Mutating an antibody Fv against RimO

The target is the MTTase N-terminal domain of the ribosomal protein uS12 methylthiotransferase RimO from Thermotoga maritima.

Target sequence: MRVGIKVLGCPKNEADCEVLAGVLREGGHEIVFDVKDADVVVLDTCAFIEDAKRESIDEIFSFVDAKDQYGYKLVVKGCLVQRYYEELKKEIPEVDQWIGVADPEEIANAIENGTD

Starting Fv: VH: EVQLVESGAEVKKPGSSVKVSCKASGDNINDYAISWVRQAPGQGLEWMGGIIPALDYTNYAQKFQGRVTITADESTSTAYMELSSLRSEDTAVYYCARIRPELRSPYSSTLYMDVWGQGTTVTVSS VL: QSALTQPASVSGSLGQSVTISCTGSSSNIGGGNSVSWYQQHPGKAPNLMIYDTNRASGVSNRFSGSKSGNTASLTISGLQAEDEADYYCSSLSRGIKAVFGGGTKLTVL

Co-folded model of the target and the binder:
């Protein structure tokens, strides 16, 4: 798969996504930087403060709006999902996978298996 | 079965504020989004803003940014729209409407306002 | 500001068909945003008639919606007196952002 990774606003998320990219490459996947090239987009979210929550939800809607044009699957992960999973799943059914906070290896596994 | 019941008509002076309520019956307001739409006499429908109560997520039309505040109270199943610094041009009927997404494909949802409140007449006069 | 353009008025005779257009841009209708149509009789709240190409519950099959490029259309066949009303198109995006067209007054002759 060609996987695009987008990271919102936190050094730990950035480090974890670098490890995730490495795990995905070892699994035979390609990391891409443009959504036009992606089969799967992974959006890493933050809810540490209210501004980060707002920004994360805005980005989710932006990527949902672009899904139809570019045809990618959308995976949303991180602490926003950990906290608001049931609400998000109900309100935004276009998202293909919701993944909470987990180690990069667990996240790569969930993405490959299509499991929440 | 879902009904949206709005608060009663109000007469306000310029410079004051109005807060219109929208109570959901038959369902809980946290289960969907609420949109606020107004209509001045003889004019068309004008979107003001909306809220997703479950996420405490709001958006406002640029025209109303800074004057409008939309909130929700899960415990009473009620949404509110507050408009400040009222002018005579704000004389209108104010509607609330429910938005539900309906997944149409793996890529998109259909969005629509299926249930409307009866409208609240707000008159701003000096 | 409305990004959706509707004719101010249309008219048709009993039993005939009319079509009301709603023209936007590639950033809304042409970009795949949901388009819905609302009927409003004087003194009443708007009623949902059409969402994309689907009829709302209880709406007559005389009402149909279509979309091509940047334009959505509402077609009403077999016009009846009660169809005389104002009709609004609306475009909604996932951030619950909406815009309405200016409205079209339908007169049944």
């Amino acid at each position: 798969m060609r996987v695009g990774i987008k990271v919102l606003g936190c050094p730990k998320n950035e480090a974890d996504c670098e490890v995730l990219a490495g795990v995905l490459r070892e699994g035979g996947h390609e990391i891409v930087f443009d959504v036009k090239d992606a089969d799967v987009v992974v959006l890493d979210t933050c809810a540490f403060i209210e501004d980060a929550k707002r920004e994360s939800i805005d980005e989710i809607f932006s990527f949902v709006d672009a899904k139809d044009q570019y045809g990618y699957k959308l995976v949303v992960k991180g602490c926003l999902v950990q906290r608001y999973y049931e609400e998000l799943k109900k309100e935004i059914p276009e998202v293909d996978q919701w993944i909470g906070v987990a180690d990069p290896e667990e996240i790569a596994n969930a993405i490959e298996n299509g499991t929440d | 079965e879902v009904q949206l019941v709005e608060s009663g008509a109000e007469v306000k002076k310029p410079g004051s504020s109005v807060k219109v309520s929208c109570k959901a019956s038959g369902d809980n307001i946290n289960d969907y989004a609420i949109s606020w739409v107004r209509q001045a006499p003889g004019q068309g429908l004008e979107w003001m803003g909306g809220i997703i109560p479950a996420l405490d997520y709001t958006n406002y039309a640029q025209k109303f940014q800074g004057r409008v505040t939309i909130t929700a109270d899960e415990s009473t199943s009620t949404a509110y729209m507050e408009l400040s610094s009222l002018r005579s041009e704000d004389t209108a009927v104010y509607y609330c409407a429910r938005i539900r997404p309906e997944l149409r494909s793996p890529y998109s949802s259909t969005l629509y306002m299926d249930v409307w409140g009866q409208g609240t007449t707000v008159t701003v006069s000096s | 500001q409305s990004a959706l353009t509707q004719p101010a008025s249309v008219s048709g005779s009993l039993g005939q068909s009319v079509t009301i257009s709603c023209t936007g841009s590639s950033s809304n209708i042409g970009g795949g945003n949901s388009v819905s149509w609302y009927q409003q009789h004087p003194g009443k709240a708007p009623n949902l008639m059409i969402y994309d190409t689907n009829r709302a519950s209880g709406v007559s099959n005389r009402f149909s919606g279509s979309k091509s490029g940047n334009t959505a259309s509402l077609t009403i066949s077999g016009l009846q007196a009660e169809d005389e009303a104002d009709y609004y198109c609306s475009s909604l995006s996932r951030g619950i952002k909406a815009v309405f067209g200016g409205g079209t007054k339908l007169t049944v002759l």

All structures and binding changes here are a computational model's predictions, not measurements.

The first variant, H:Y57L/H:E102R/H:L103F, is expected to be a much weaker binder than the start, which remains the incumbent. (H: and L: mark the heavy and light chains, each numbered sequentially; target residues have no prefix.) In CDR-H2, H:Y57 lies against R54, I57, D58 and F61 and hydrogen-bonds to D58, whereas leucine reaches only R54 and I57. In CDR-H3, H:F103 keeps P93 but loses E94, and H:R102 finds no lasting partner. The pose also shifts.

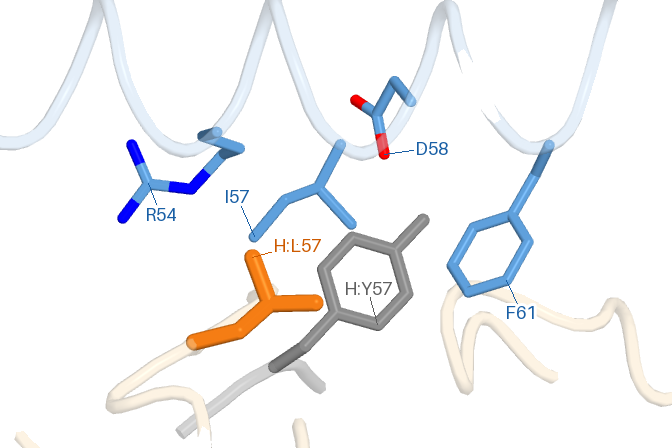
H:Y57L beside R54, I57, D58 and F61, with the old side chain gray, the new one orange and target residues blue. These views use one predicted model apiece and draw its polar contacts as dashes; a bond that most other predictions lack is treated as absent in the text.

With H:N59Y/H:S108H/H:S109N, predicted binding is essentially unchanged, and the incumbent stays. H:N109 preserves serine's hydrogen bond to E94, which H:H108 only grazes. H:Y59 gives up a hydrogen bond to R54, but H:T58 gains one, perhaps compensating.

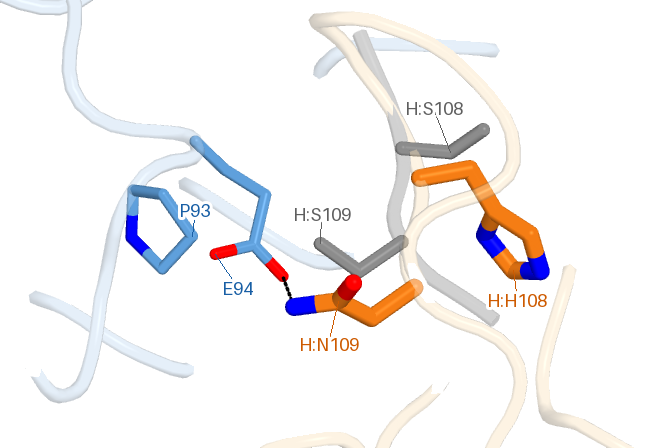
H:S108H/H:S109N near P93 and E94.

H:A54K/H:Y107S is favored by the calculation and becomes the incumbent. H:K54 reaches E91 as well as E87, an acidic pair that should suit lysine, although K90 is close. H:S107 sheds tyrosine's packing against K67, D68 and G71, while D68 gains a salt bridge from H:R104 and a hydrogen bond from H:S108. Either mutation could be responsible.

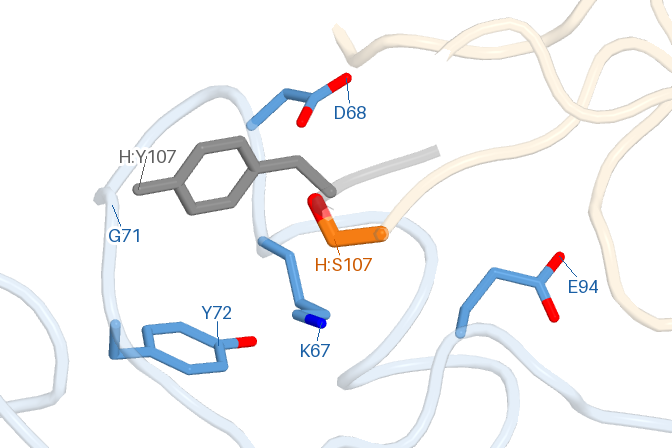
H:Y107S among K67, D68, G71, Y72 and E94.

H:D31Y/H:Y57M/H:P106M is predicted to diminish binding sharply. The model cannot place this variant reliably, so its contacts explain nothing. In the incumbent, H:D31 and H:P106 only brush the target, making the loss of H:Y57 the likeliest cause.

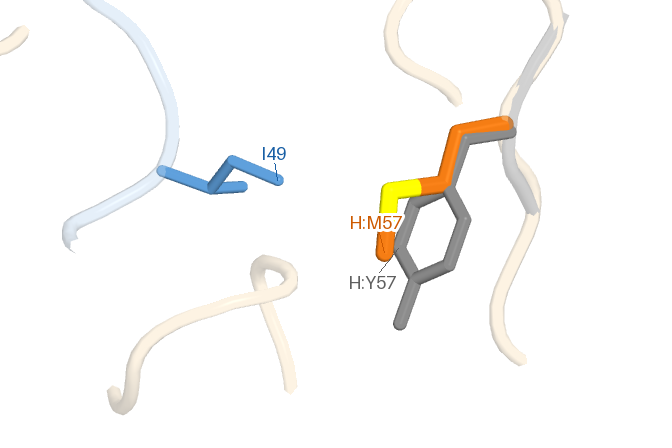
H:Y57M near I49, with the incumbent superimposed on the variant's pose.

Predicted binding is reduced for H:K54A/H:L103M/H:S107Y. Apart from H:M103, which contacts P93 and E94, this is the starting sequence again. H:Y107 rests against K67 and Y72, but D68 loses its bonds to H:R104 and H:S108, and the acidic pair loses its lysine. The reversions may simply undo the earlier gain.

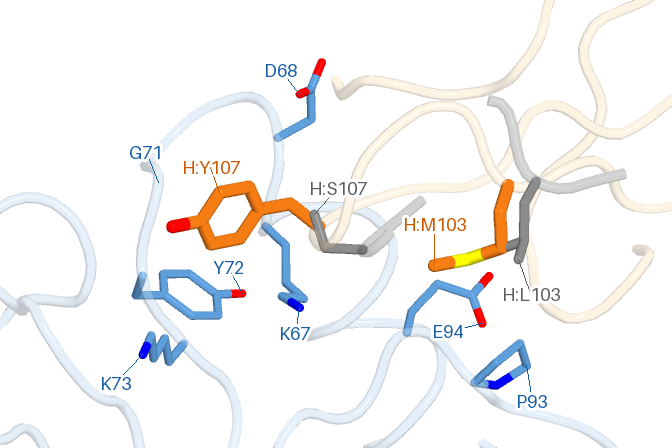
H:L103M/H:S107Y with K67, D68, Y72, P93 and E94.

H:K54S/L:G95F is predicted to boost binding, and both mutations join H:Y107S in the incumbent. H:S54 hydrogen-bonds to E91 and removes a positive charge from beside K90. In CDR-L3, where glycine hardly reaches F61, L:F95 covers D58, F61 and S62. Burying this helical surface under an aromatic ring plausibly helps outweigh the loss of the H:R104 salt bridge.

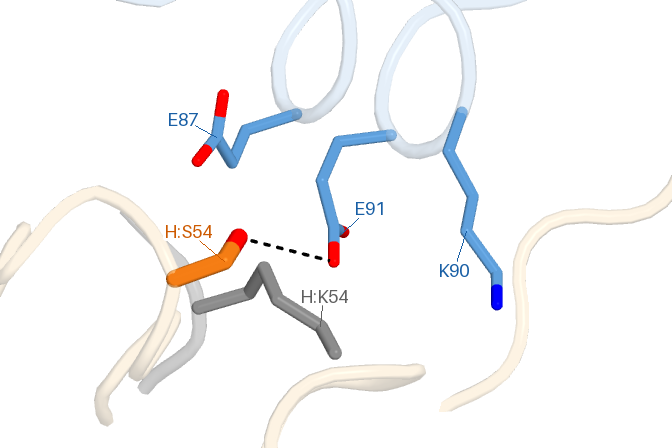
H:K54S beside E87, K90 and E91.

H:S54A/H:L111I leaves predicted binding about the same and is not kept. Alanine retains contact with E87 but cannot hydrogen-bond to E91, which suggests that this bond contributes little. Neither side chain at H:111 engages the target consistently.

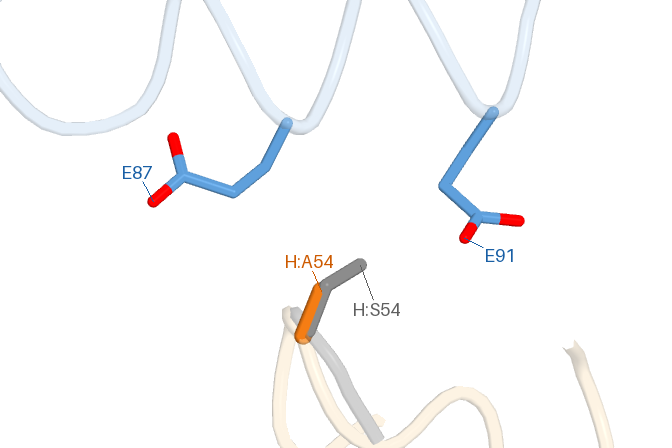
H:S54A with E87 and E91.

The calculation is indifferent to H:S54A/H:S107Y, so the incumbent stands. Tyrosine trades the hydrogen bond from H:S107 to D68 for packing across K67, D68 and G71, and H:P106 regains a backbone hydrogen bond to K67. This variant differs from the start only by L:G95F yet matches the incumbent, so the phenylalanine appears useful in its own right.

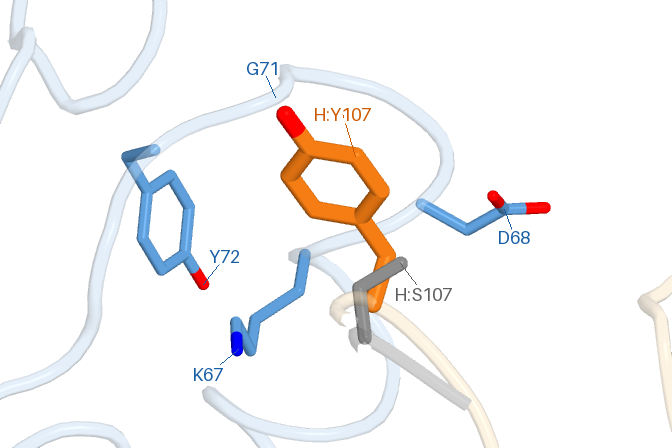
H:S107Y against K67, D68, G71 and Y72.

For H:S107Y/L:K97R, predicted binding is again roughly unchanged, and neither mutation is carried forward. The tyrosine makes the same contacts as in the previous variant, while L:97 has no stable partner as lysine or arginine. In this background, serine and tyrosine at H:107 seem comparable.

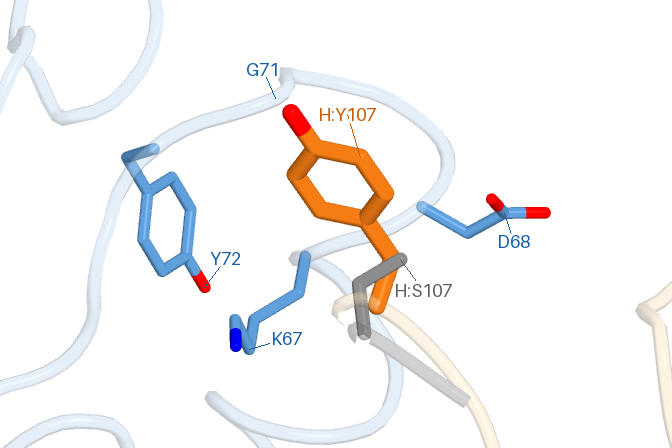
H:S107Y alongside K67, D68, G71 and Y72.

H:S54A/L:R94K/L:F95K is strongly disfavored by the calculation. L:K94 keeps the salt bridge to E94 but loses arginine's hydrogen bond to the E91 backbone; a branched guanidinium group can span such partners more readily than a single amine. L:K95 still meets D58 and F61 but leaves S62. Since H:S54A is tolerated in earlier variants, the light-chain mutations are the probable cause.

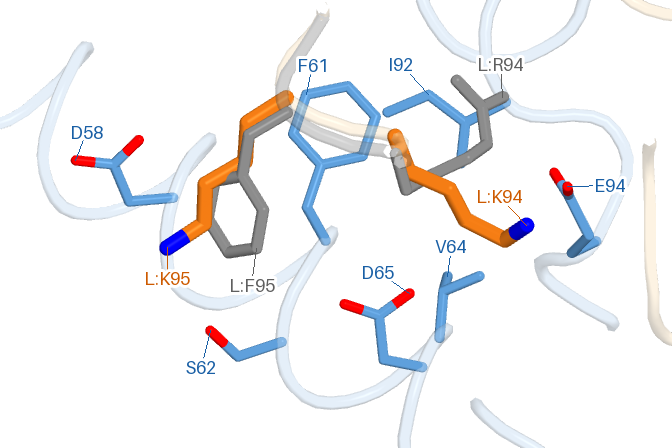
L:R94K/L:F95K among D58, F61, S62, V64 and E94.

H:S54W/H:D56Y/H:Y57W is expected to be a far weaker binder. No dependable structure emerges to explain why. So much added bulk may crowd CDR-H2, and any benefit from removing the charge of H:D56 near E50 is hidden.

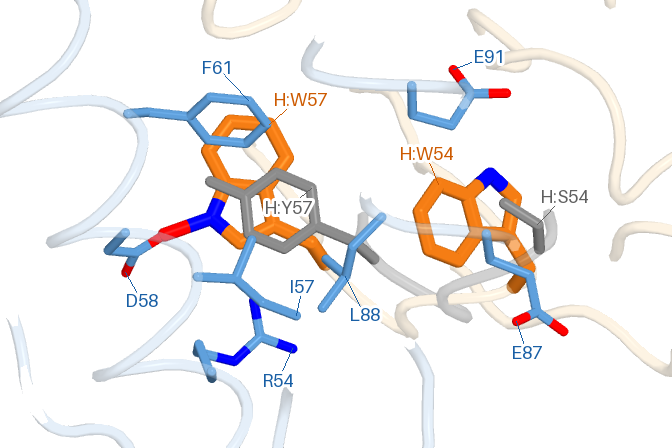
H:S54W/H:Y57W with R54, I57, D58, F61, E87 and E91.

Predicted binding is greatly reduced by H:Y57K/H:S107M/H:S108E, and the binding mode is again uncertain. The mutations remove the ring of H:Y57 and the serine hydroxyls at H:107 and H:108, positions that hydrogen-bond to D68. A glutamate near D68 could also be repelled, though that is conjecture.

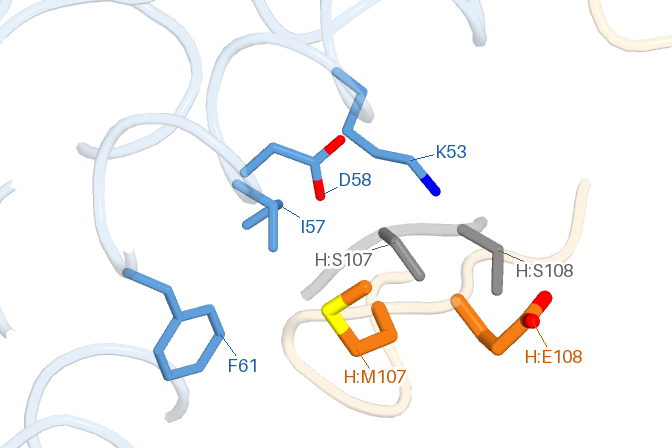
H:S107M/H:S108E near K53, I57, D58 and F61, with the incumbent superimposed on the variant's pose.

The calculation heavily disfavors H:Y57L/H:R104L and settles on no trustworthy placement. H:R104 has no persistent target contact in the incumbent, so suspicion falls on losing the tyrosine, although an indirect role for the arginine cannot be excluded.

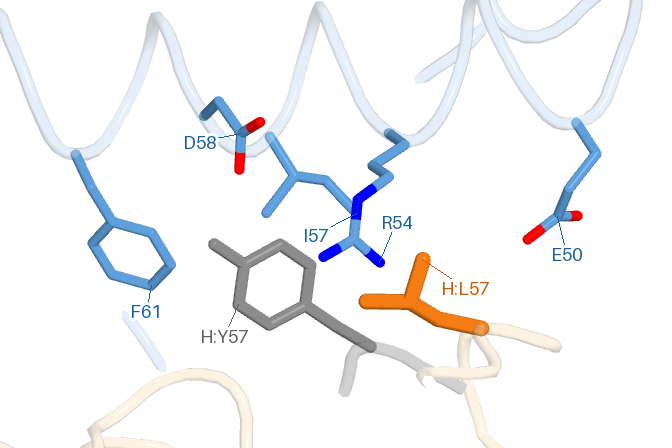
H:Y57L with E50, R54, I57, D58 and F61.

H:Y32H/H:Y57V is predicted to diminish binding severely. In CDR-H1, H:32 merely skims E91 before and after. H:V57 holds on to R54 and I57 but loses F61 and D58, including the hydrogen bond, and L:F95 also leaves D58. Valine seems too short to cover this helix face, and it has no hydroxyl to offer.

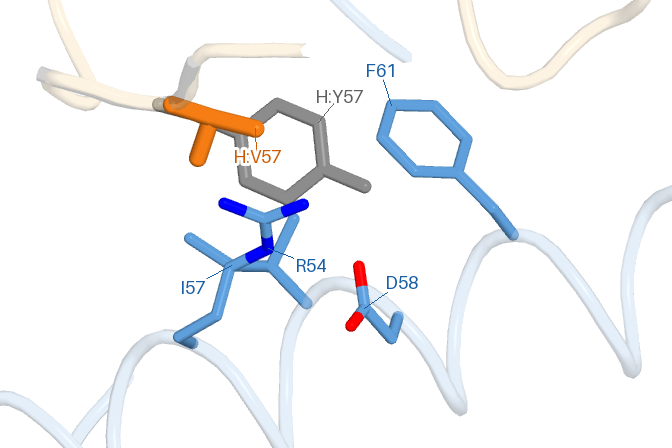
H:Y57V beside R54, I57, D58 and F61.

H:Y57M/L:R94V is expected to be a much weaker binder. Both original side chains contact F61 and add polar bonds that their replacements cannot reproduce. Without them the Fv is modelled in a different pose, with H:M57 against K6 and L:V94 against E18 and A21, suggesting that the original site has lost its anchors.

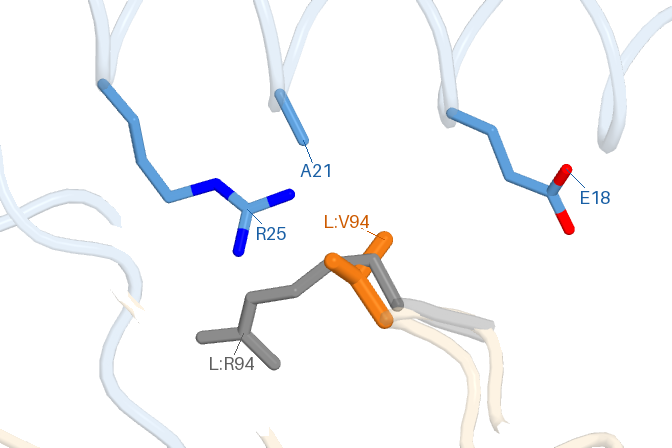
L:R94V near E18, A21 and R25, with the incumbent superimposed on the variant's pose.

With H:Y32F/H:S107Y/L:G32P, predicted binding is slightly improved, and this variant becomes the incumbent. In CDR-L1, L:P32 rests against D65, where glycine has no lasting contact, and may also stiffen the loop. H:Y107 again covers K67, D68 and G71, while H:F32 only grazes E91. Because H:S107Y brings no gain in earlier combinations, proline is a plausible source of the small advance, but it is not tested alone.

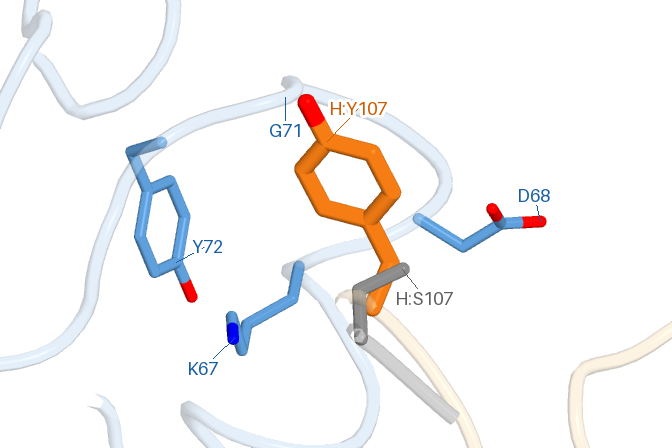
H:S107Y next to K67, D68, G71 and Y72.

H:S54A/L:R94K is disfavored by the calculation. Lysine once more keeps F61 and the E94 salt bridge but misses the E91 backbone. Elsewhere, H:S54's bond to E91 goes, and H:L55 moves from E87 and E91 to Y84. Given the earlier tolerance of H:S54A, positive charge alone appears insufficient at L:94.

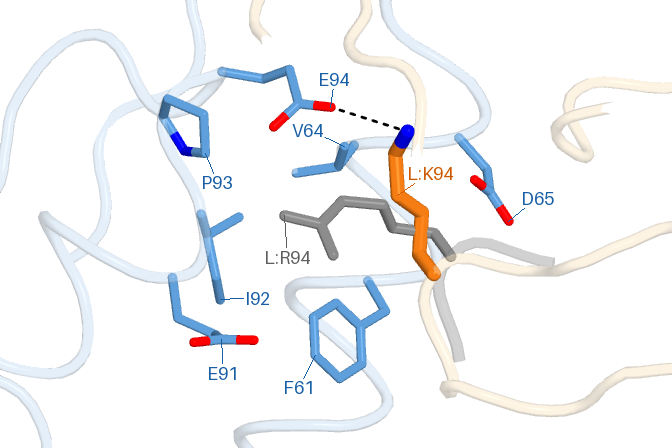
L:R94K among F61, V64, E91 and E94.

H:S54A/L:F95K is expected to be a slightly weaker binder. L:K95 lies along D58 and F61 and hydrogen-bonds to S62, while H:L55 loses I57 and H:Y57 loses R54. Lysine's long chain may replace much of the ring's packing. The small penalty suggests that L:R94K is the costlier change when the two lysines come together.

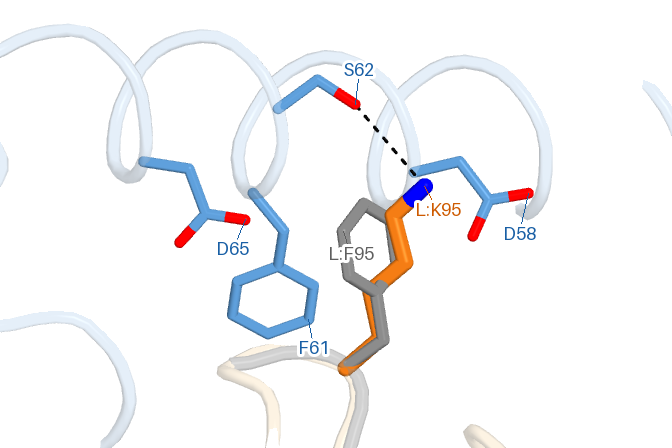
L:F95K beside D58, F61, S62 and D65.

The best design overall is the incumbent, carrying H:Y32F/H:A54S/L:G32P/L:G95F, with H:107 back at its original tyrosine. It is expected to be a far stronger binder than the start, and its interface is modelled with confidence.

Final Fv: VH: EVQLVESGAEVKKPGSSVKVSCKASGDNINDFAISWVRQAPGQGLEWMGGIIPSLDYTNYAQKFQGRVTITADESTSTAYMELSSLRSEDTAVYYCARIRPELRSPYSSTLYMDVWGQGTTVTVSS VL: QSALTQPASVSGSLGQSVTISCTGSSSNIGGPNSVSWYQQHPGKAPNLMIYDTNRASGVSNRFSGSKSGNTASLTISGLQAEDEADYYCSSLSRFIKAVFGGGTKLTVL

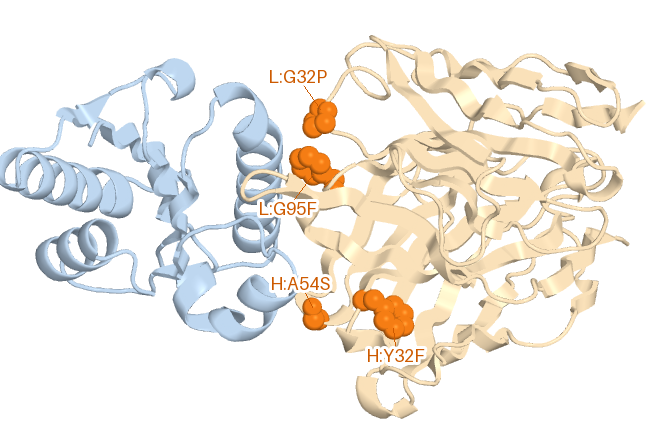
The final complex, with the target pale blue, the Fv pale orange and side chains that differ from the start as orange spheres.

The predictions favor a binder that covers the target helix from R54 to S62, especially F61, while making polar bonds around E91 and E94. They prefer tyrosine at H:57, whose ring lies on that helix and whose hydroxyl can bond to D58. Every variant replacing it, whether with leucine, valine, methionine, lysine or tryptophan, fares far worse, though each carries other mutations too. At L:94 they prefer arginine, which links E94 with the E91 backbone. At L:95, phenylalanine in place of glycine is the best-supported gain, and proline at L:32 may add a little.

The edges allow more choice: serine or alanine at H:54 beside E87, and serine or tyrosine at H:107 beside K67 and D68. The calculations argue against giving up the H:57 tyrosine, treating lysine as equivalent to arginine at L:94, or loading CDR-H2 with several bulky aromatics at once.